# A two-helix minibinder on a Bacillales RNA polymerase

The starting design is a 68-residue minibinder whose two helices, joined by a loop, lie against a mostly helical target. The target is an RNA polymerase sequence from Bacillales, possibly a single domain. All structures and binding effects here come from computer prediction, not laboratory measurement.

Target: MKKSRQDELEVIYLAFAKPLYFYLVKLTGSDTMAEELVQETFYRATLSLDLYEGGQVKSWLFKVARHAYMDEWRKRKRWGWVPFYDYLSNSKELVTPYGVPEDDMKIKELTREVKDILILLPENYRSILYLREYQQFSYEELASTLDISLNQVKINMYRARQRFKLLASRLGKDFERGENDGME

Starting design: MKKKKKKKKAKKLKKAIKALLKLANKIEKRAPKNGGKDGELTPDERKEFARLFRLMIDAVDEIEEESK

The predicted pose of the binder on its target:
Amino acid sequence: MKKSRQDELEVIYLAFAKPLYFYLVKLTGSDTMAEELVQETFYRATLSLDLYEGGQVKSWLFKVARHAYMDEWRKRKRWGWVPFYDYLSNSKELVTPYGVPEDDMKIKELTREVKDILILLPENYRSILYLREYQQFSYEELASTLDISLNQVKINMYRARQRFKLLASRLGKDFERGENDGME
Amino acid sequence: MKKKKKKKKAKKLKKAIKALLKLANKIEKRAPKNGGKDGELTPDERKEFARLFRLMIDAVDEIEEESK
Repeated sequence: MKKSRQDELEVIYLAFAKPLYFYLVKLTGSDTMAEELVQETFYRATLSLDLYEGGQVKSWLFKVARHAYMDEWRKRKRWGWVPFYDYLSNSKELVTPYGVPEDDMKIKELTREVKDILILLPENYRSILYLREYQQFSYEELASTLDISLNQVKINMYRARQRFKLLASRLGKDFERGENDGME
Repeated sequence: MKKKKKKKKAKKLKKAIKALLKLANKIEKRAPKNGGKDGELTPDERKEFARLFRLMIDAVDEIEEESK
């Protein structure tokens, strides 16, 4: 072979492990679970195919990652696990920590509100919006990654943006209420 | 020092969200007519939405990373 399979996998890993990790964090809400799923993704990629050598490796890898996530989610769902479990549990017990300035609390609250928008998005809308807008996937790449038609990509992009707007509008209201607190 | 950078990131986050809401409203009120491959956004609007969305996500992730 012109290139070793090991060298090609290493190049692909260096290019995509970090984007895959960030995507999987957005699906799971867990740094640890995302790390495990990245490893599972590349394990599956190693076993299955270097068939996608030549132009669609990215969408294929993200499809494998999404399938690995769905497999793990279904397994854990039987035991009452939900995505973002730790985040949701910690937000319920959140109290004003000792020694934390009020400005830091406002920043943490804003960050939590934005993260809540992502959590409240249905997974398919969260995936399509994140992959399109953050990772710059084409409609063809989205169709391949999500295993849906191009027409369905167009419909789901529209719906995902509308749902994001709806959720973010609630945040915008709270946002302006906080700004009236002293920035006028 | 870190406090100053954190405040700058929070300001960028607020600005990005506000801009995203304005752009999303504009998209909703307009039928996609000049939306190339997206069908509902012009190429310039798509780039701006993506830029703002990335800015929002990056700011959230950076603030959380610094907070542990």

Binder helix 1 runs from target Asp103 past Leu110 to Lys165, while helix 2 covers target Glu133, Tyr134 and Val114. Each candidate mutates the working design, the best binder so far, and is compared with it.

## Helix 2 and its surroundings

Problem: Binder Glu40, in the loop, rests on target Tyr158, and binder Phe53 sits among target Leu129, Tyr130, Glu133, Tyr134 and Phe164. What do E40V and F53V do?

Solution: Computed binding goes down sharply, and the pair is dropped. The model cannot place the binder with confidence. Valine probably underfills the ring's pocket, although neither mutation is tested alone.

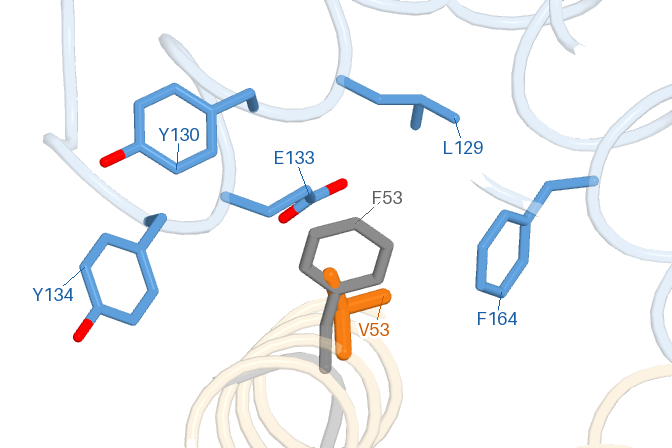
F53V with target Leu129, Tyr130, Glu133, Tyr134 and Phe164; in close-ups the old side chain is gray, the new one orange and the target's residues blue. These views use one predicted model apiece and draw its polar contacts as dashes; the text goes by what most predictions agree on, which may be fewer bonds.

Problem: Binder Glu28 forms a salt bridge with target Lys165, while binder Lys37 has no steady partner. How do E28Y and K37S fare?

Solution: Computed binding holds level, so neither is kept. Ser37 remains free, and Tyr28 lies against target Lys165, perhaps replacing charge attraction with packing.

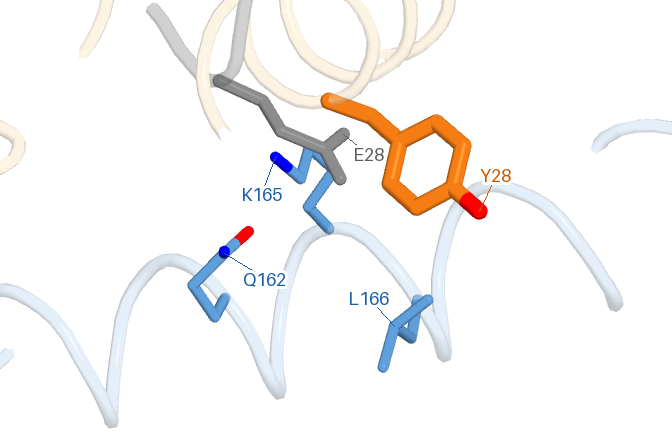
E28Y with target Gln162, Lys165 and Leu166.

Problem: Binder Glu64 packs against target Thr111 and Lys115, forming a salt bridge with the lysine. What follows from E64I?

Solution: Computed binding goes down, and Glu64 stays. Isoleucine touches the same residues but probably offers nothing to offset the lost charge pair.

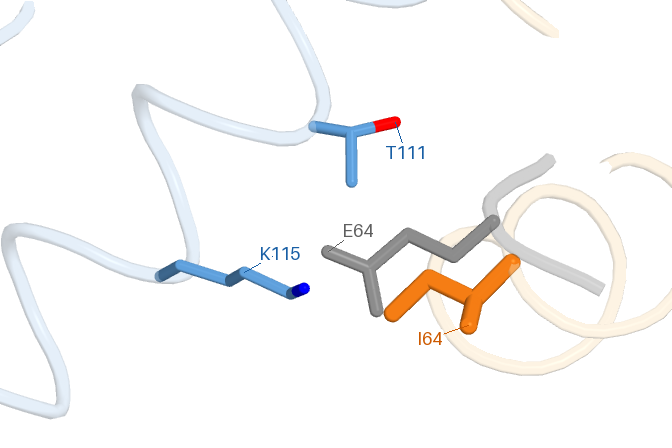
E64I with target Thr111 and Lys115.

Problem: What if E64W replaces that same glutamate, while K37V replaces the unpartnered loop lysine?

Solution: Computed binding barely moves, and neither is adopted. Val37 grazes target Lys154 and Ile155. Trp64 spreads over target Tyr87, Thr111, Arg112 and Lys115, and this broader packing may repay the missing salt bridge.

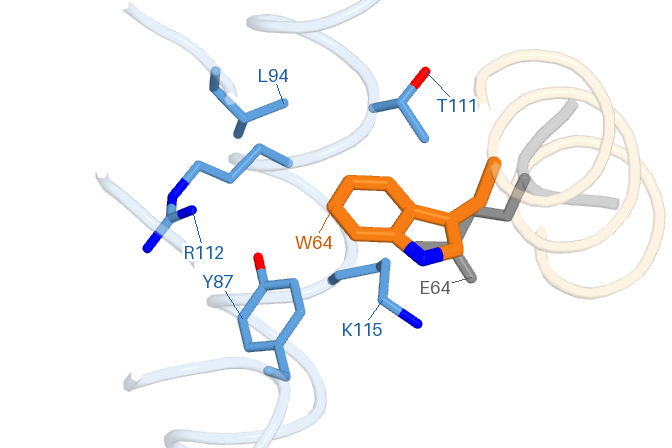
E64W with target Tyr87, Leu94, Thr111, Arg112 and Lys115.

Problem: Binder Arg46 lies near another positive charge, target Arg132. What does R46V do?

Solution: Computed binding is essentially unchanged, so Arg46 remains. Valine only brushes target Glu133 and Arg161, and the repulsion it removes was probably minor.

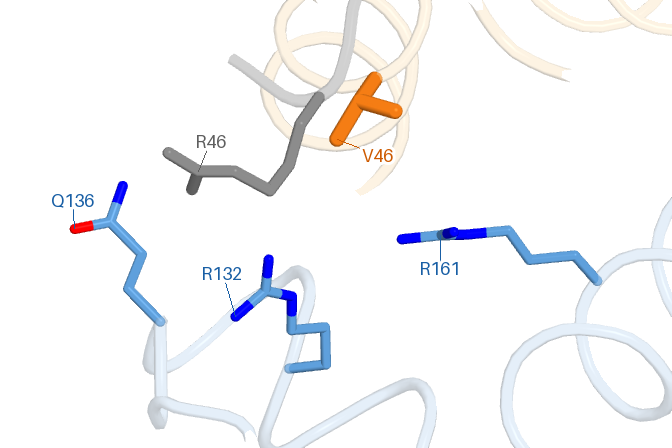
R46V with target Arg132, Gln136 and Arg161.

## Helix 1 and the loop

Problem: Binder Leu13 packs against target Leu110 and Val114. How does L13V fare?

Solution: Computed binding goes up, and L13V enters the working design. Val13 keeps only target Leu110, and binder Ile17 loosens from target Val114. The contacts do not explain the gain, though a shorter side chain might let the helix settle better.

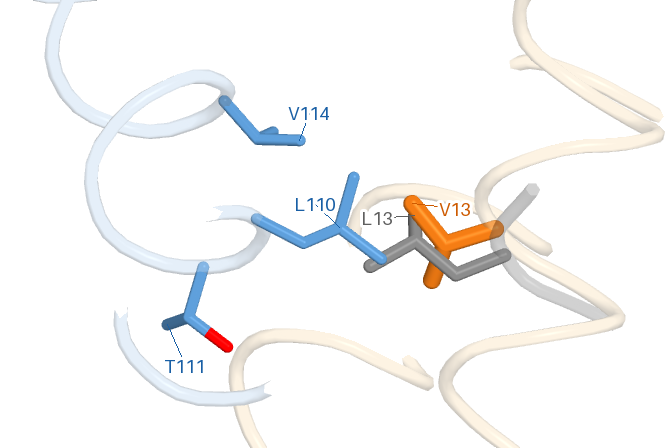
L13V with target Leu110, Thr111 and Val114.

Problem: Binder Lys18 makes a salt bridge with target Glu179. What happens with K18R?

Solution: Computed binding stays about the same, and Lys18 is retained. Arginine keeps the charge but merely skims target Asp174, Phe175, Gly178 and Glu179. Binder Asp38 gains hydrogen bonds to target Tyr139 and Lys154, without net benefit.

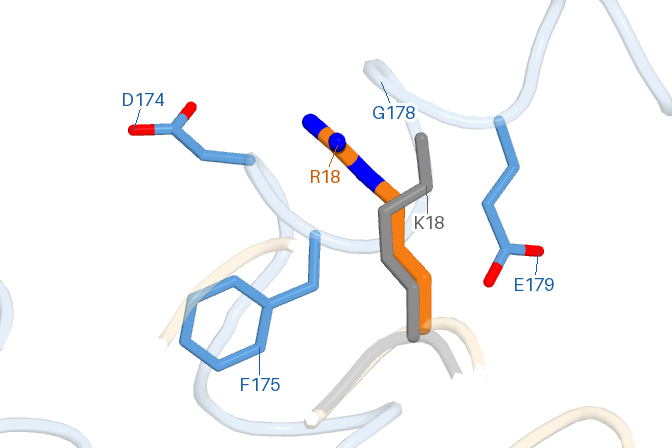
K18R with target Asp174, Phe175, Gly178 and Glu179.

Problem: Binder Ala24 rests on target Lys165, and its backbone hydrogen-bonds to target Gln162. What does A24T do?

Solution: There is no real change in computed binding, so Ala24 stays. Threonine keeps the packing without the hydrogen bond, suggesting room for a slightly larger residue.

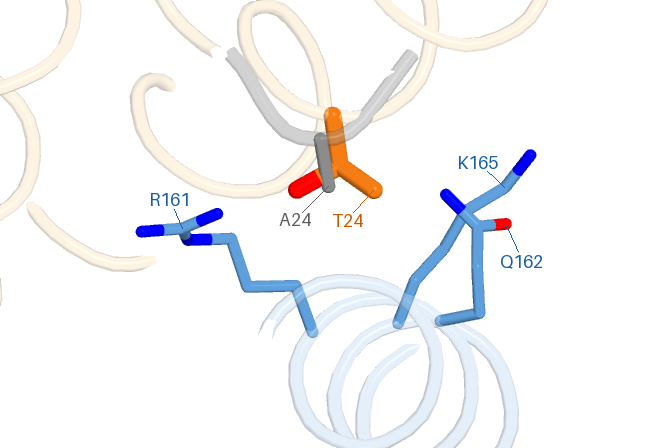
A24T with target Arg161, Gln162 and Lys165.

Problem: Binder Lys3 hardly reaches target Pro101 and Asp104, and binder Gly39 has no steady contact. What do K3M and G39L bring?

Solution: Computed binding goes up, and both join the working design. Met3 lies against target Asp103 and Asp104, while Leu39 covers target Ile155 and Tyr158. Burying that hydrophobic patch plausibly helps, but the two effects cannot be separated.

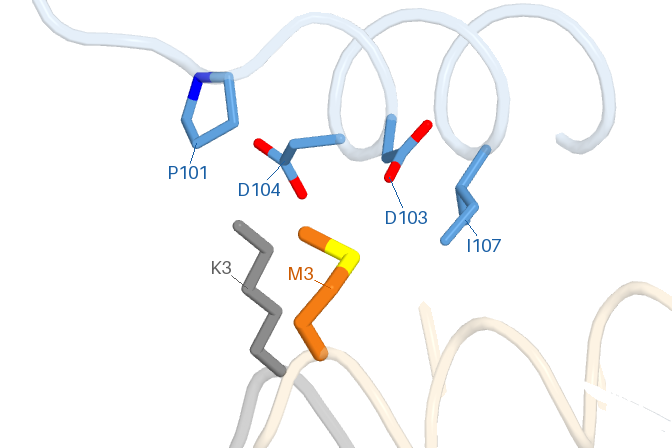
K3M with target Pro101, Asp103, Asp104 and Ile107.

## Around target Glu133 and Tyr134

Problem: Binder Phe49 now packs against target Glu133 and Arg161, and binder Glu66 has no lasting partner. How do F49Y and E66L fare?

Solution: Up goes computed binding, and both are carried forward. Tyr49 keeps the same neighbours, Leu66 stays off the target, and packing shifts along helix 2. A hydroxyl may suit these charged surroundings, and leucine may stabilize the helix, but the contacts settle neither idea.

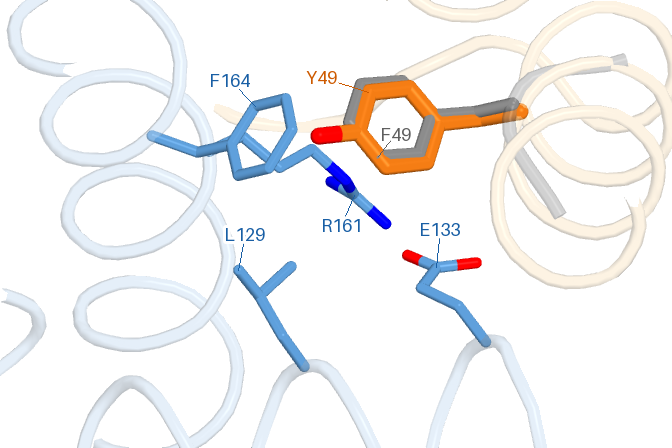
F49Y with target Leu129, Glu133, Arg161 and Phe164.

Problem: Binder Met3 rests on target Asp104, and binder Tyr49 on target Glu133 and Arg161. What follows from M3N and Y49H?

Solution: Computed binding goes down, and both are discarded. His49 keeps its neighbours and hydrogen-bonds to target Glu133, but Asn3 scarcely touches target Asp104, and the binder loop loses target Ile155 and Tyr139. Reduced packing probably outweighs the new bond.

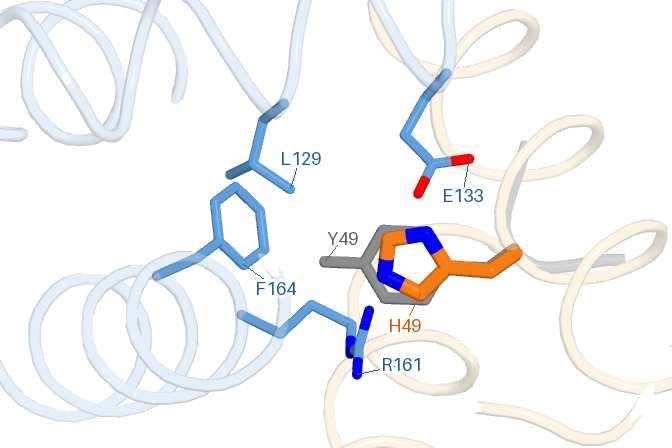
Y49H with target Leu129, Glu133, Arg161 and Phe164.

Problem: E28Q alters the binder's salt bridge to target Lys165, and Y49N replaces the ring against target Glu133 and Arg161. What is the result?

Solution: Computed binding goes down steeply, so the working design stands. Gln28 hydrogen-bonds to target Lys165 and Asn49 to target Glu133, but the ring's packing is gone. That loss is the likelier cause, since an earlier candidate tolerated an uncharged residue 28, though it is not isolated.

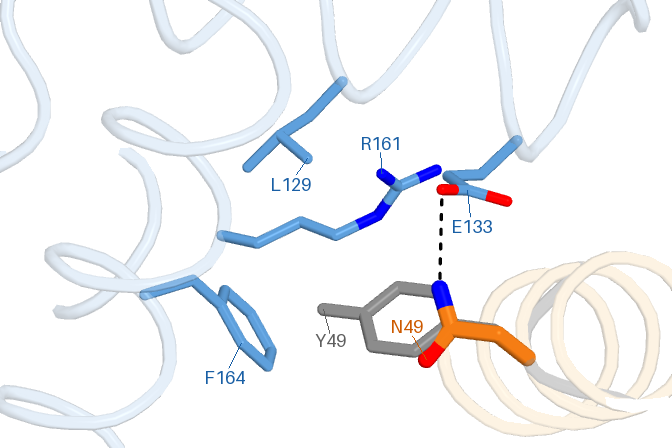
Y49N with target Leu129, Glu133, Arg161 and Phe164.

Problem: Binder Asp61 forms a salt bridge with target Lys26. What does D61N do?

Solution: Computed binding holds steady, and Asp61 is kept. Asparagine finds no stable partner, so the bridge seems to contribute little.

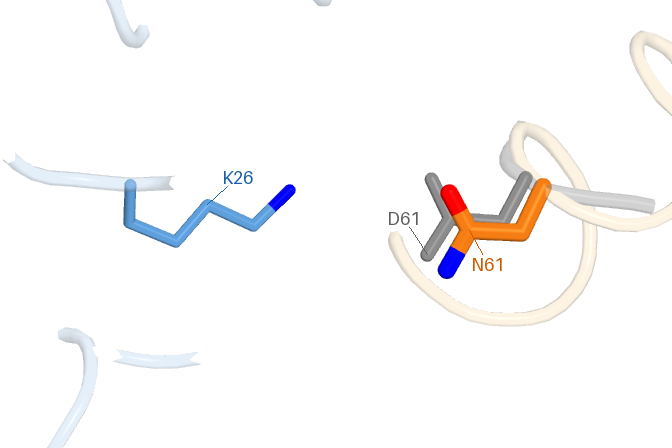
D61N with target Lys26.

Problem: Binder Met56 packs against target Val114 and Phe164, while binder Asp58 touches and hydrogen-bonds to target Tyr134. How do M56R and D58T fare?

Solution: Computed binding goes down a long way, and neither is kept. Arg56 retains only target Phe164, Thr58 loses the hydrogen bond, and helix 1 loses contact with target Asp104, Ile107 and Leu110. A charge in a hydrophobic site is probably costly, but either mutation could contribute.

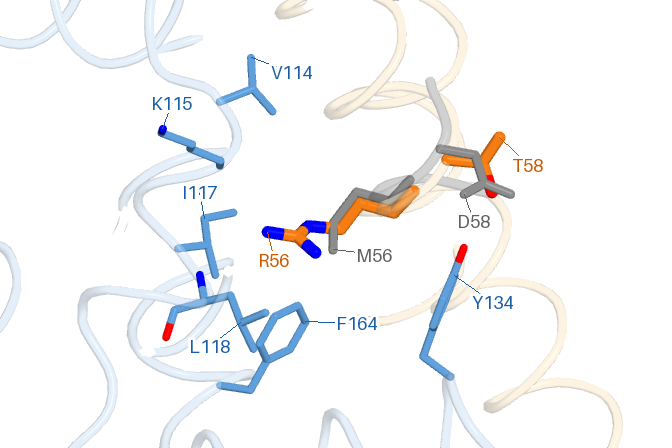
M56R and D58T with target Val114, Lys115, Ile117, Leu118, Tyr134 and Phe164.

## Across both helices

Problem: Binder Asn25 hydrogen-bonds to target Lys165, and binder Arg46 lies against target Arg132. What do N25S and R46M do?

Solution: Computed binding is much as before, and the pair is left out. Ser25 preserves the hydrogen bond, while Met46 grazes target Arg132, Glu133 and Tyr139. Again, removing the like charge brings no evident benefit.

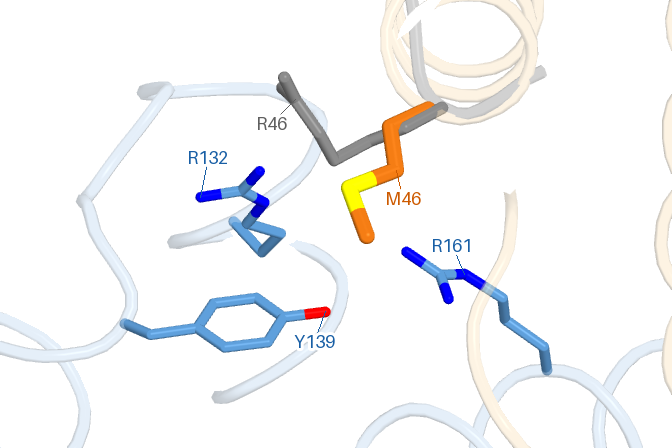
R46M with target Arg132, Tyr139 and Arg161.

Problem: Binder Ile17 lightly touches target Val114 and Ala168, and binder Ile27 rests on target Tyr158. What happens with I17W and I27T?

Solution: Computed binding goes down, so both isoleucines stay. Trp17 presses on target Val114, Ile117, Ala168, Gly172 and Phe175, and Thr27 adds a hydrogen bond to target Gln162. These richer contacts do not explain the drop; tryptophan may crowd the site, or threonine may weaken the helix.

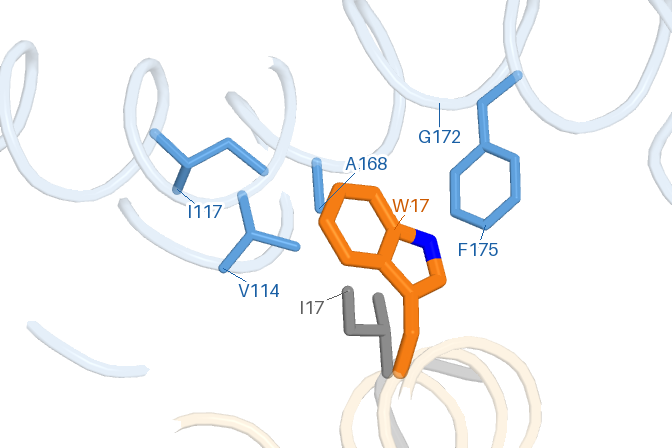
I17W with target Val114, Ile117, Ala168, Gly172 and Phe175.

Problem: I17V shortens that lightly touching isoleucine, and D61E lengthens the binder's partner for target Lys26. What results?

Solution: Computed binding shows little difference, and neither is adopted. Val17 still brushes target Val114 and Ala168, while Glu61 only just reaches target Lys26. Both positions seem to accept conservative changes.

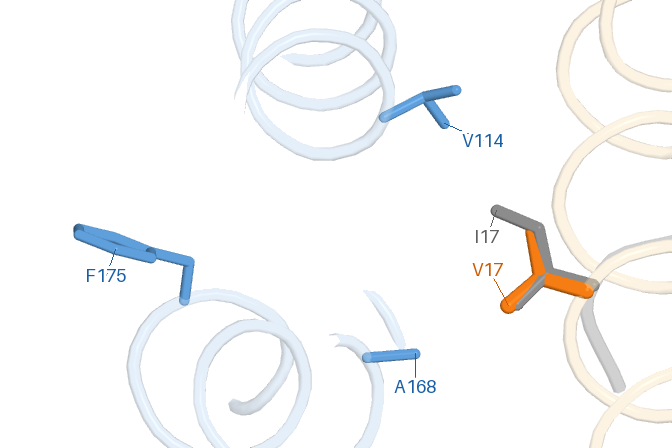
I17V with target Val114, Ala168 and Phe175.

Problem: Binder Ile27 rests on target Tyr158, and binder Phe53 on target Leu129, Glu133 and Tyr134. How do I27V and F53W fare?

Solution: Computed binding stays level, leaving the working design as it is. Val27 holds target Tyr158, and Trp53 additionally reaches target Leu118 and Phe164. The pocket apparently accepts a larger ring without rewarding it.

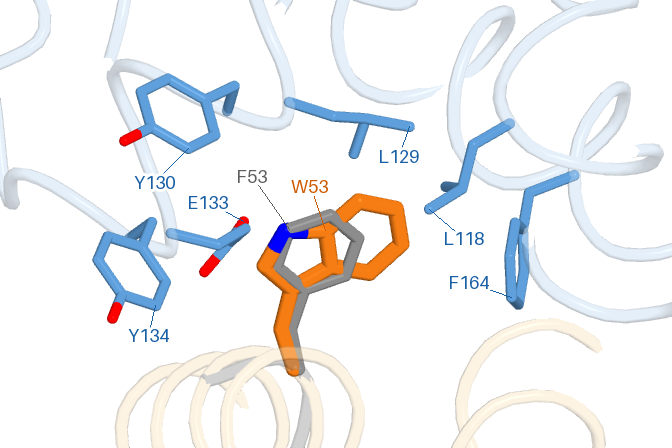
F53W with target Leu118, Leu129, Tyr130, Glu133, Tyr134 and Phe164.

## What this target wants

The best design carries K3M, L13V, G39L, F49Y and E66L. Its computed binding is far above the starting design's, and its interface is predicted with confidence.

Final design: MKMKKKKKKAKKVKKAIKALLKLANKIEKRAPKNGGKDLELTPDERKEYARLFRLMIDAVDEIEELSK

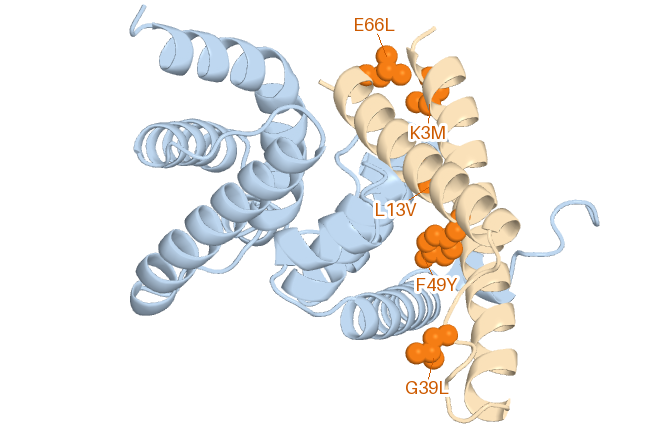
The whole final complex, with the target pale blue, the binder pale orange and side chains that differ from the start as orange spheres.

The predictions favor a large aromatic at binder position 53 against target Leu129 and Tyr134, tyrosine at 49 against target Glu133 and Arg161, and hydrophobic methionine at 56 against target Val114 and Phe164. They also favor valine at 13 and hydrophobic side chains at 3 and 39. Except at 13, these preferences rest on paired mutations.

Among the binder's polar contacts, Glu64 with target Lys115 and Asp58 with target Tyr134 look worth keeping, while the charges at 28, 46 and 61 appear negotiable. The predictions argue against isoleucine at 64 and, less directly, against small residues at 49 or 53, a charge at 56, and tryptophan at 17 combined with threonine at 27.